Biochemist: Which surface of the target does this antibody Fv cover? The target is the plasmid maintenance system killer protein from Sphingomonadales.

Target: MQQPVEIASLRHKGLERLYKRNHPSKLDARTIDKLRKQFFFLDAMDHSDELRTLALGKAHRLSDSRWSLHVIANYRMTFDVNDVTRTITILDLEDYH

Starting design: VH: EVKLHQSGAELVNPGASVKISCKAPGYESKFSNAEWVKQRPGHGLEWIGEIRRKRKNTNYNEKFKDKATFTADTSSNTAYMQLSSLTSDDSAVYYCAKLKKLYWGQGTTVTVSS VL: DIELTQSPSSMYASLGERVTITCKASQDQKHHDNWFQQKPGKSPKTLIYHATLLNDGVPSRFSGSGSGQDYSLIISSLEFEDMGIYYCLQARQHPRTFGGGTKLELK

Computed backbone of the complex, before any changes:
């Protein structure tokens, strides 16, 4: 039986390049270290409950399955967690001014 | 850092069984599953398998499914690995671990005497 | 099973030398490559996780790189305390598998 949660897809092309090929191009250089650590946390997570205690950014539940993580400054990464299929879909990296 | 604590070294006779324990004092909520690794001098490392402590589902490496048995005691938050029908090939250091979270135990040396 | 082919199996290096150890996986690991050091009689010490992340307390002379099937551990300037055996590990797929190890010895 596989570990419960893994990043299965990324809808943001810059994040997809960073995650799959470790290429940080077209992303704000200041976000890269934090994003890599957040990717690891999501890939190592046993259940979405761990998001409530995460030190790597303040997690906010946006809806039943959707969450946001603070990266740095005004950047937030949004994603969906499906605890049944044990998959994460990375949706976007948003910059709020 | 999470520290996994294993039971002490074992000196056992061929054909006997041994049971190794593993727990994470103070970090029980982060120790949802226990993985087991065998290390023999000069033979590298081999993953034996895992058990989820609360649900008690197991996943065995096929190489070890007839050698190792995983159990868990929910009340004491302890995972166990029993090795059966011991031979000299079973003499090794055995680690408990949670490899996706990078946690390792201190190791348990098992020596099978002749 | 995922095979991790680690190279070299052993090497000699001088203090201050740049050391590179490689790990080739039989399948894409999506950065689930980890590197650990083991000294005789000691438990493993994780150096690099998720291919590139430096574990807390590990000197900055250690770094990891790679993606897909090809990963490397790099020591930018070898110190005496870096002698030991280095292993790569994939923790993405079952069974978990390890590289064969690299014994690093002082020249």
């Amino acid at each position: 039986m596989q570990q419960p949660v893994e990043i299965a897809s990324l809808r943001h092309k810059g994040l997809e390049r960073l995650y799959k090929r470790n290429h940080p191009s077209k992303l704000d250089a200041r976000t890269i270290d934090k994003l890599r650590k957040q990717f690891f946390f999501l890939d190592a997570m046993d259940h979405s409950d761990e998001l409530r205690t995460l030190a790597l950014g303040k997690a906010h539940r946006l809806s039943d399955s959707r969450w946001s993580l603070h990266v740095i400054a005004n950047y937030r990464m949004t994603f969906d967690v499906n605890d049944v299929t044990r998959t994460i879909t990375i949706l976007d990296l948003e910059d709020y001014h | 850092e999470v520290k996994l604590h294993q039971s002490g070294a074992e000196l056992v006779n061929p054909g006997a069984s041994v049971k190794i324990s593993c727990k994470a004092p103070g970090y029980e909520s982060k120790f949802s599953n226990a993985e087991w690794v065998k290390q023999r001098p000069g033979h590298g490392l081999e993953w034996i398998g895992e058990i989820r402590r609360k649900r008690k589902n197991t996943n065995y490496n096929e190489k070890f499914k007839d050698k190792a048995t995983f159990t868990a005691d929910t009340s004491s938050n302890t995972a166990y690995m029993q090795l059966s029908s011991l031979t000299s090939d079973d003499s090794a250091v055995y680690y408990c671990a949670k490899l996706k979270k990078l946690y390792w135990g201190q190791g348990t040396t098992v020596t099978v005497s002749s | 099973d995922i095979e991790l082919t680690q190279s070299p199996s052993s090497m000699y290096a001088s203090l201050g030398e740049r050391v590179t150890i490689t790990c080739k996986a039989s399948q894409d690991q999506k950065h689930h490559d980890n590197w650990f050091q083991q000294k005789p009689g000691k438990s493993p010490k994780t150096l690099i996780y998720h291919a590139t992340l430096l574990n807390d307390g590990v000197p900055s002379r250690f770094s990891g790189s790679g993606s897909g099937q090809d990963y490397s551990l790099i020591i930018s300037s070898l110190e005496f305390e870096d002698m030991g055996i280095y292993y790569c590990l994939q923790a993405r797929q079952h069974p978990r598998t390890f590289g064969g190890g690299t014994k690093l010895e002082l020249k």

Structural biologist: It covers the helical face carrying Arg36, Lys37, Phe40 and Asp43, and reaches Glu6, Tyr19, Asp46 and Glu50. Numbering is sequential along each chain; binder residues are marked VH or VL, and unmarked ones are the target's. Every structure and outcome here is computed, not measured.

Biochemist: What happens in the first trial, with VH Arg55 to Ser, VH Leu99 to Ile and VL Leu53 to Phe?

Structural biologist: It ranks better and becomes the current lead. In CDR-L2, VL Leu53 lies against Arg36, Lys37 and Phe40; in a shifted pose, the larger ring meets Asn22, Arg36 and Phe39. VH Ile99 grazes Phe40, and VH position 55 makes no lasting contact either way. The ring may fit better, but no edit is isolated.

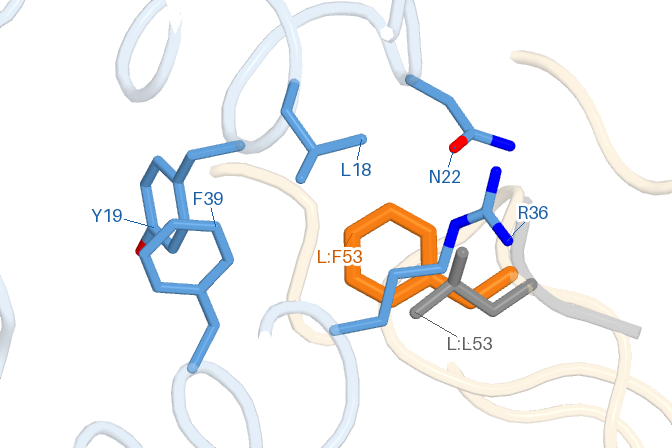
VL Leu53 to Phe near Asn22, Arg36 and Phe39, with the old side chain gray, the new one orange and target residues blue. The close-ups each come from a single predicted structure, whose polar contacts are dashed; the text goes by what most predictions agree on, which may be fewer bonds.

Biochemist: Building on that, what about VL His32 to Arg, in CDR-L1?

Structural biologist: The modelled interface improves, so this edit joins the current lead. Histidine simply rests against Asp43. Arginine keeps that contact, adds a salt bridge to it and hydrogen-bonds to Tyr19. Its reach and positive charge probably suit this acidic spot.

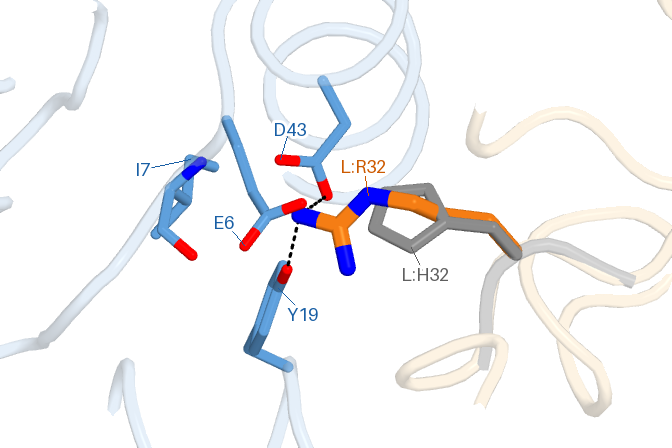
VL His32 to Arg, with Glu6, Ile7, Tyr19 and Asp43.

Biochemist: And VL Asn34 to Phe, VL Arg92 to Leu and VL Pro95 to Ala?

Structural biologist: That trial ranks far worse. The pose moves and all three lose their partners: VL Asn34 its contact with Phe40, VL Arg92 its salt bridge to Glu6, and VL Pro95 its contact with Met1. Leucine cannot replace a charge pair, though that may be only part of the cost.

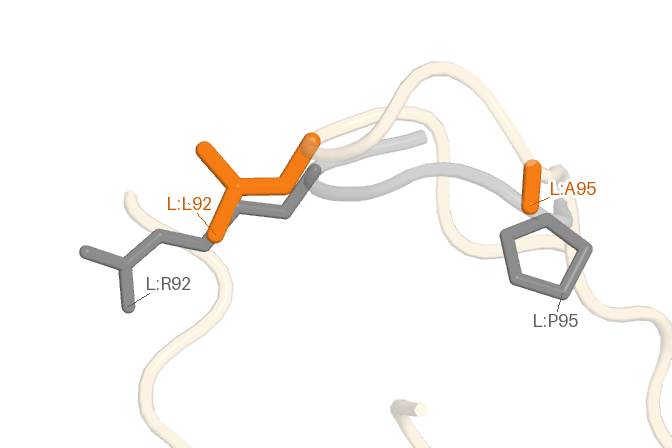
VL Arg92 to Leu and VL Pro95 to Ala.

Biochemist: How does VL Asp56 to Trp, in CDR-L2, fare?

Structural biologist: The modelled interaction gets weaker. The aspartate pairs with Lys37 while sitting near the like-charged Asp33; tryptophan finds no stable partner. The salt bridge seems to be worth more than relief from that repulsion.

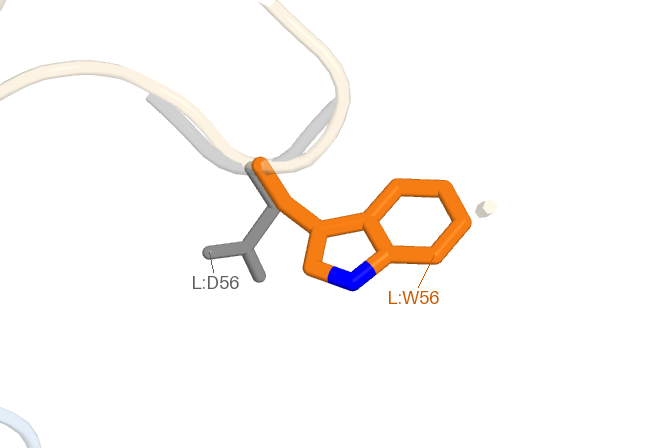
VL Asp56 to Trp.

Biochemist: What about VH Leu102 to Gly, VL Thr52 to Leu and VL His94 to Thr?

Structural biologist: They rank far worse, with no reliable placement on the target. In the current lead, VH Leu102 covers Phe40, VL Thr52 meets Asn22, and VL His94 holds Met1 through Pro4 by packing and hydrogen bonds. Glycine removes a hydrophobic side chain and threonine a ring, both plausible costs.

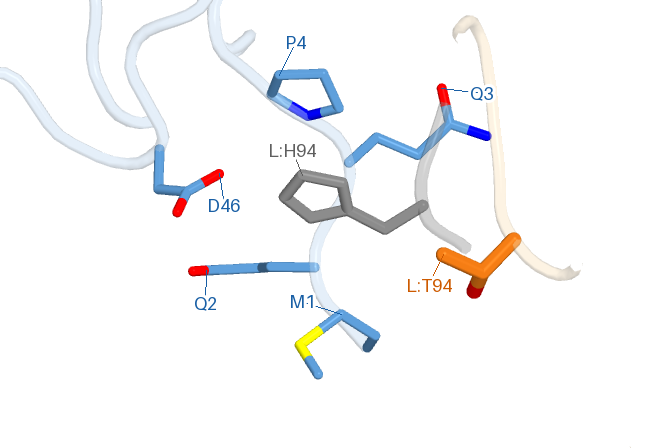
VL His94 to Thr, with Met1 through Pro4 and Asp46.

Biochemist: Take VH Asn59 to Gln, VL Arg32 to Ile and VL His50 to Phe.

Structural biologist: The modelled interface deteriorates sharply, and the binder sits differently. VH position 59 lets go of Met1 and Gln2, and VL position 32 of Tyr19 and Asp43. VL His50 hydrogen-bonds to the Tyr19 backbone, which a phenyl ring cannot do; its replacement lies against Arg36 and Phe40.

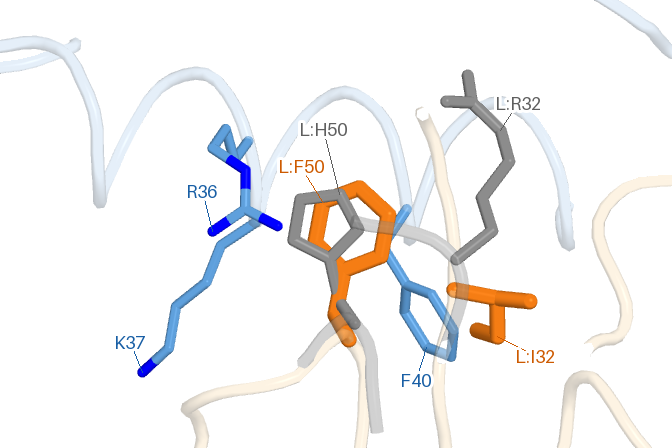
VL His50 to Phe and VL Arg32 to Ile, with Arg36, Lys37 and Phe40.

Biochemist: What does the framework edit VL Tyr49 to Glu do?

Structural biologist: It ranks far worse, leaving no trustworthy pose. The tyrosine spreads across Arg36, Lys37 and Phe40. An acid might seem suited to two basic neighbours, but this patch apparently favors a broad ring against their long side chains and Phe40.

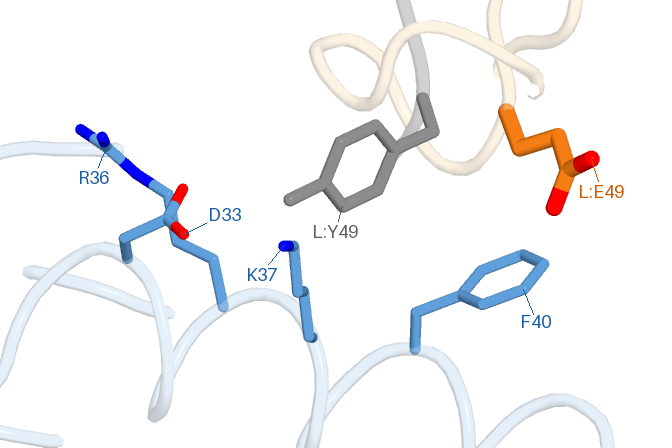
VL Tyr49 to Glu, with Asp33, Arg36, Lys37 and Phe40.

Biochemist: And VH Lys100 to Asn, VL Thr52 to Asn and VL Ala91 to Glu?

Structural biologist: The modelled interaction gets much weaker. In CDR-H3, VH Lys100 touches Ala44 and pairs with Asp46 and Glu50; asparagine offers just a hydrogen bond to Glu50. VL position 52 loses Asn22. VL Ala91 skims Asp43, whereas glutamate skims Pro4 and Ala44, perhaps bringing unwelcome charge to an acidic area.

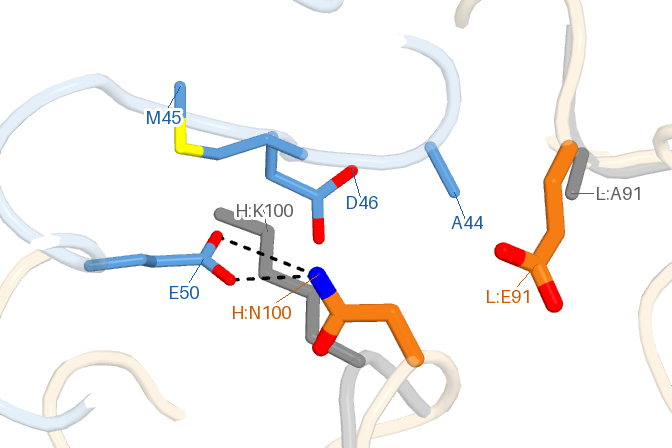
VH Lys100 to Asn and VL Ala91 to Glu, with Ala44, Asp46 and Glu50.

Biochemist: How about VH Lys100 to Val, VL Lys30 to Tyr and VL Arg32 to Glu?

Structural biologist: This ranks far worse, and its placement is uncertain. The edits remove the positive partners of Asp46 and Glu50, of Glu6, and of Asp43, respectively. Reversing the charge beside Asp43 is a likely contributor, though it isn't tested alone.

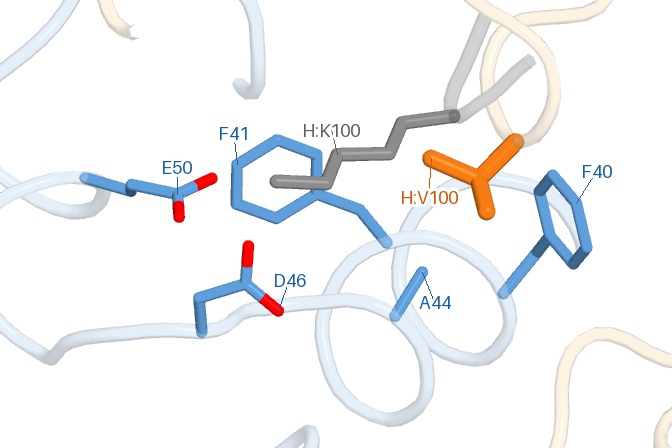
VH Lys100 to Val, with Phe40, Ala44, Asp46 and Glu50.

Biochemist: What follows from VH Arg52 to Ile, VL Tyr49 to Asn and VL Phe53 to Thr?

Structural biologist: The design ranks far below the current lead, without a dependable pose. VH Arg52, in CDR-H2, normally pairs with Glu50, and both VL rings lean on Arg36. Giving up the charge and the aromatic surface together probably costs too much.

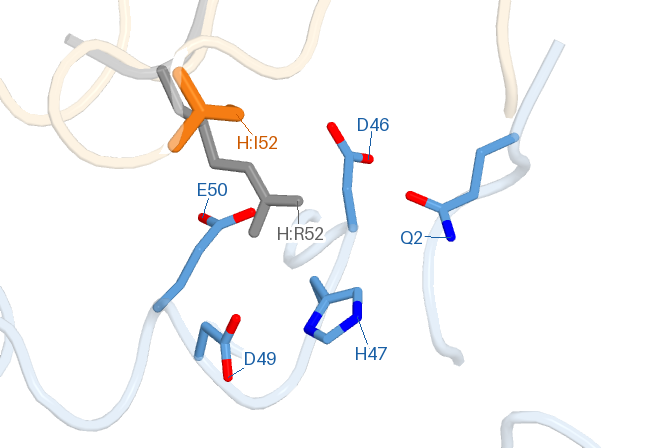
VH Arg52 to Ile, with Asp46, His47, Asp49 and Glu50.

Biochemist: And VH Arg52 to Leu, VL Asn34 to Asp and VL Phe53 to Ser?

Structural biologist: The modelled interface deteriorates greatly. With the binder displaced, VH Leu52 touches His47 instead of Glu50, VL position 34 leaves Phe40, and VL position 53 leaves Asn22 and Arg36. A new salt bridge from VL Arg96 to Asp46 evidently doesn't compensate.

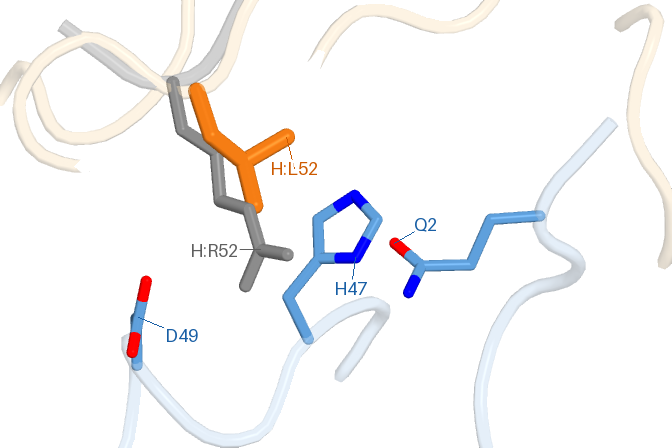
VH Arg52 to Leu, with Gln2, His47 and Asp49.

Biochemist: What about VL Tyr49 to Asp alone?

Structural biologist: It ranks far worse. The pose shifts, and aspartate keeps Phe40 but loses Arg36 and Lys37. Both acids fare badly here, suggesting that charge is no substitute for the ring's packing.

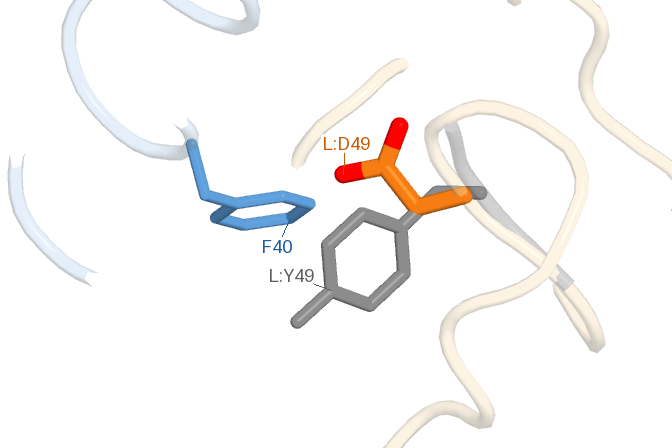
VL Tyr49 to Asp, with Phe40.

Biochemist: Consider VH Ile99 to Glu, VL His50 to Phe and VL Pro95 to Trp.

Structural biologist: Together they make the modelled interaction much weaker. VL Phe50 touches Tyr19 and Asp43 but lacks histidine's hydrogen bond. VH position 99 still grazes Phe40 and VL position 95 still meets Met1, while VH Asn59 loses its bond to Gln2. These modest changes don't fully explain so large a drop.

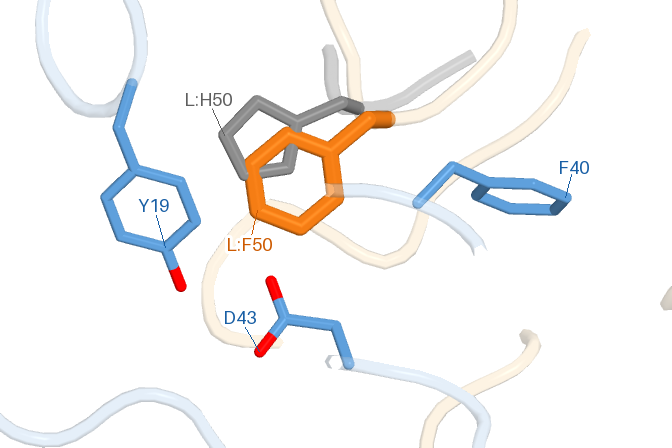
VL His50 to Phe, with Tyr19, Phe40 and Asp43.

Biochemist: How do VH Leu102 to Gly, VL Asp56 to Asn and VL Pro95 to Phe fare?

Structural biologist: They rank far worse, and no convincing pose emerges. The original residues contact Phe40, Lys37 and Met1, respectively. Lost hydrophobic cover and a lost salt bridge are plausible causes, as is extra bulk near Met1.

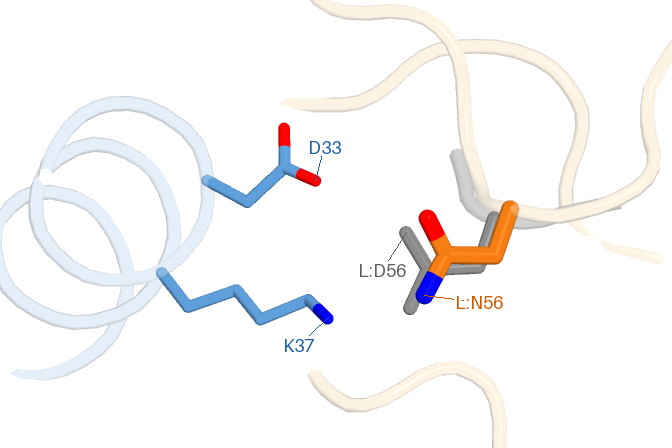
VL Asp56 to Asn, with Asp33 and Lys37.

Biochemist: And VH Lys100 to Leu, VH Lys101 to Leu and VL Thr52 to Leu?

Structural biologist: The modelled interface improves, making this the current lead. VH Leu100 gives up the salt bridges to Asp46 and Glu50, but keeps Ala44 and gains Phe40. VL Leu52 retains the Asn22 contacts and adds Arg21, while VH position 101 loses only glancing contact with Ala55 and Leu56. Added nonpolar packing may outweigh the lost charges, though no single edit can take the credit.

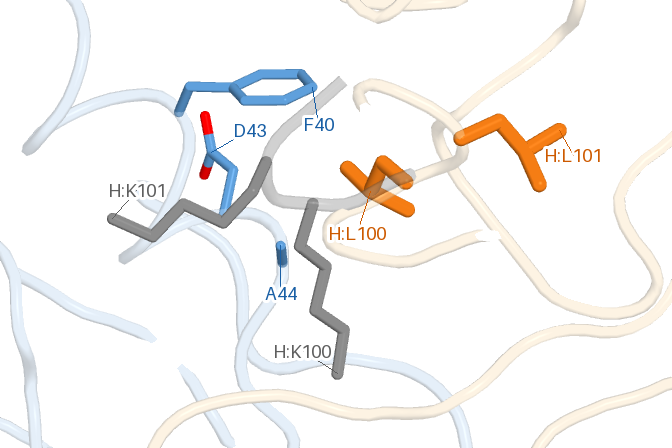
VH Lys100 to Leu and VH Lys101 to Leu, with Phe40, Asp43 and Ala44.

Biochemist: Which design is best overall?

Structural biologist: That one, which ranks far better than the start and has a confidently predicted interface. It carries VH Ser55, VH Ile99, VH Leu100, VH Leu101, VL Arg32, VL Leu52 and VL Phe53.

Final design: VH: EVKLHQSGAELVNPGASVKISCKAPGYESKFSNAEWVKQRPGHGLEWIGEIRRKSKNTNYNEKFKDKATFTADTSSNTAYMQLSSLTSDDSAVYYCAKILLLYWGQGTTVTVSS VL: DIELTQSPSSMYASLGERVTITCKASQDQKHRDNWFQQKPGKSPKTLIYHALFLNDGVPSRFSGSGSGQDYSLIISSLEFEDMGIYYCLQARQHPRTFGGGTKLELK

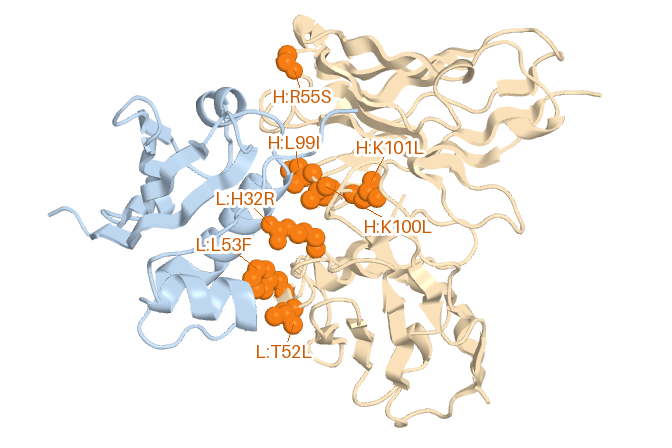
The final complex, with the target pale blue, the binder pale orange and side chains that differ from the start as orange spheres.

Biochemist: So what does this target want from a binder?

Structural biologist: The predictions favor hydrophobic side chains around Phe40, at VH positions 99, 100 and 102, with VL Tyr49 and VL Phe53 laying rings against Arg36. Around that core they favor matched charges: VL Arg32 for Asp43, VL Asp56 for Lys37, VH Arg52 for Glu50, and VL Lys30 and VL Arg92 for Glu6. VL His50 and VL His94 add hydrogen bonds to the target's backbone. Single edits support only VL positions 32, 49 and 56; the rest is inferred from combinations. The predictions disfavor acids at VL position 49, tryptophan at VL position 56, and combinations that put glycine at VH position 102 or phenylalanine at VL position 50.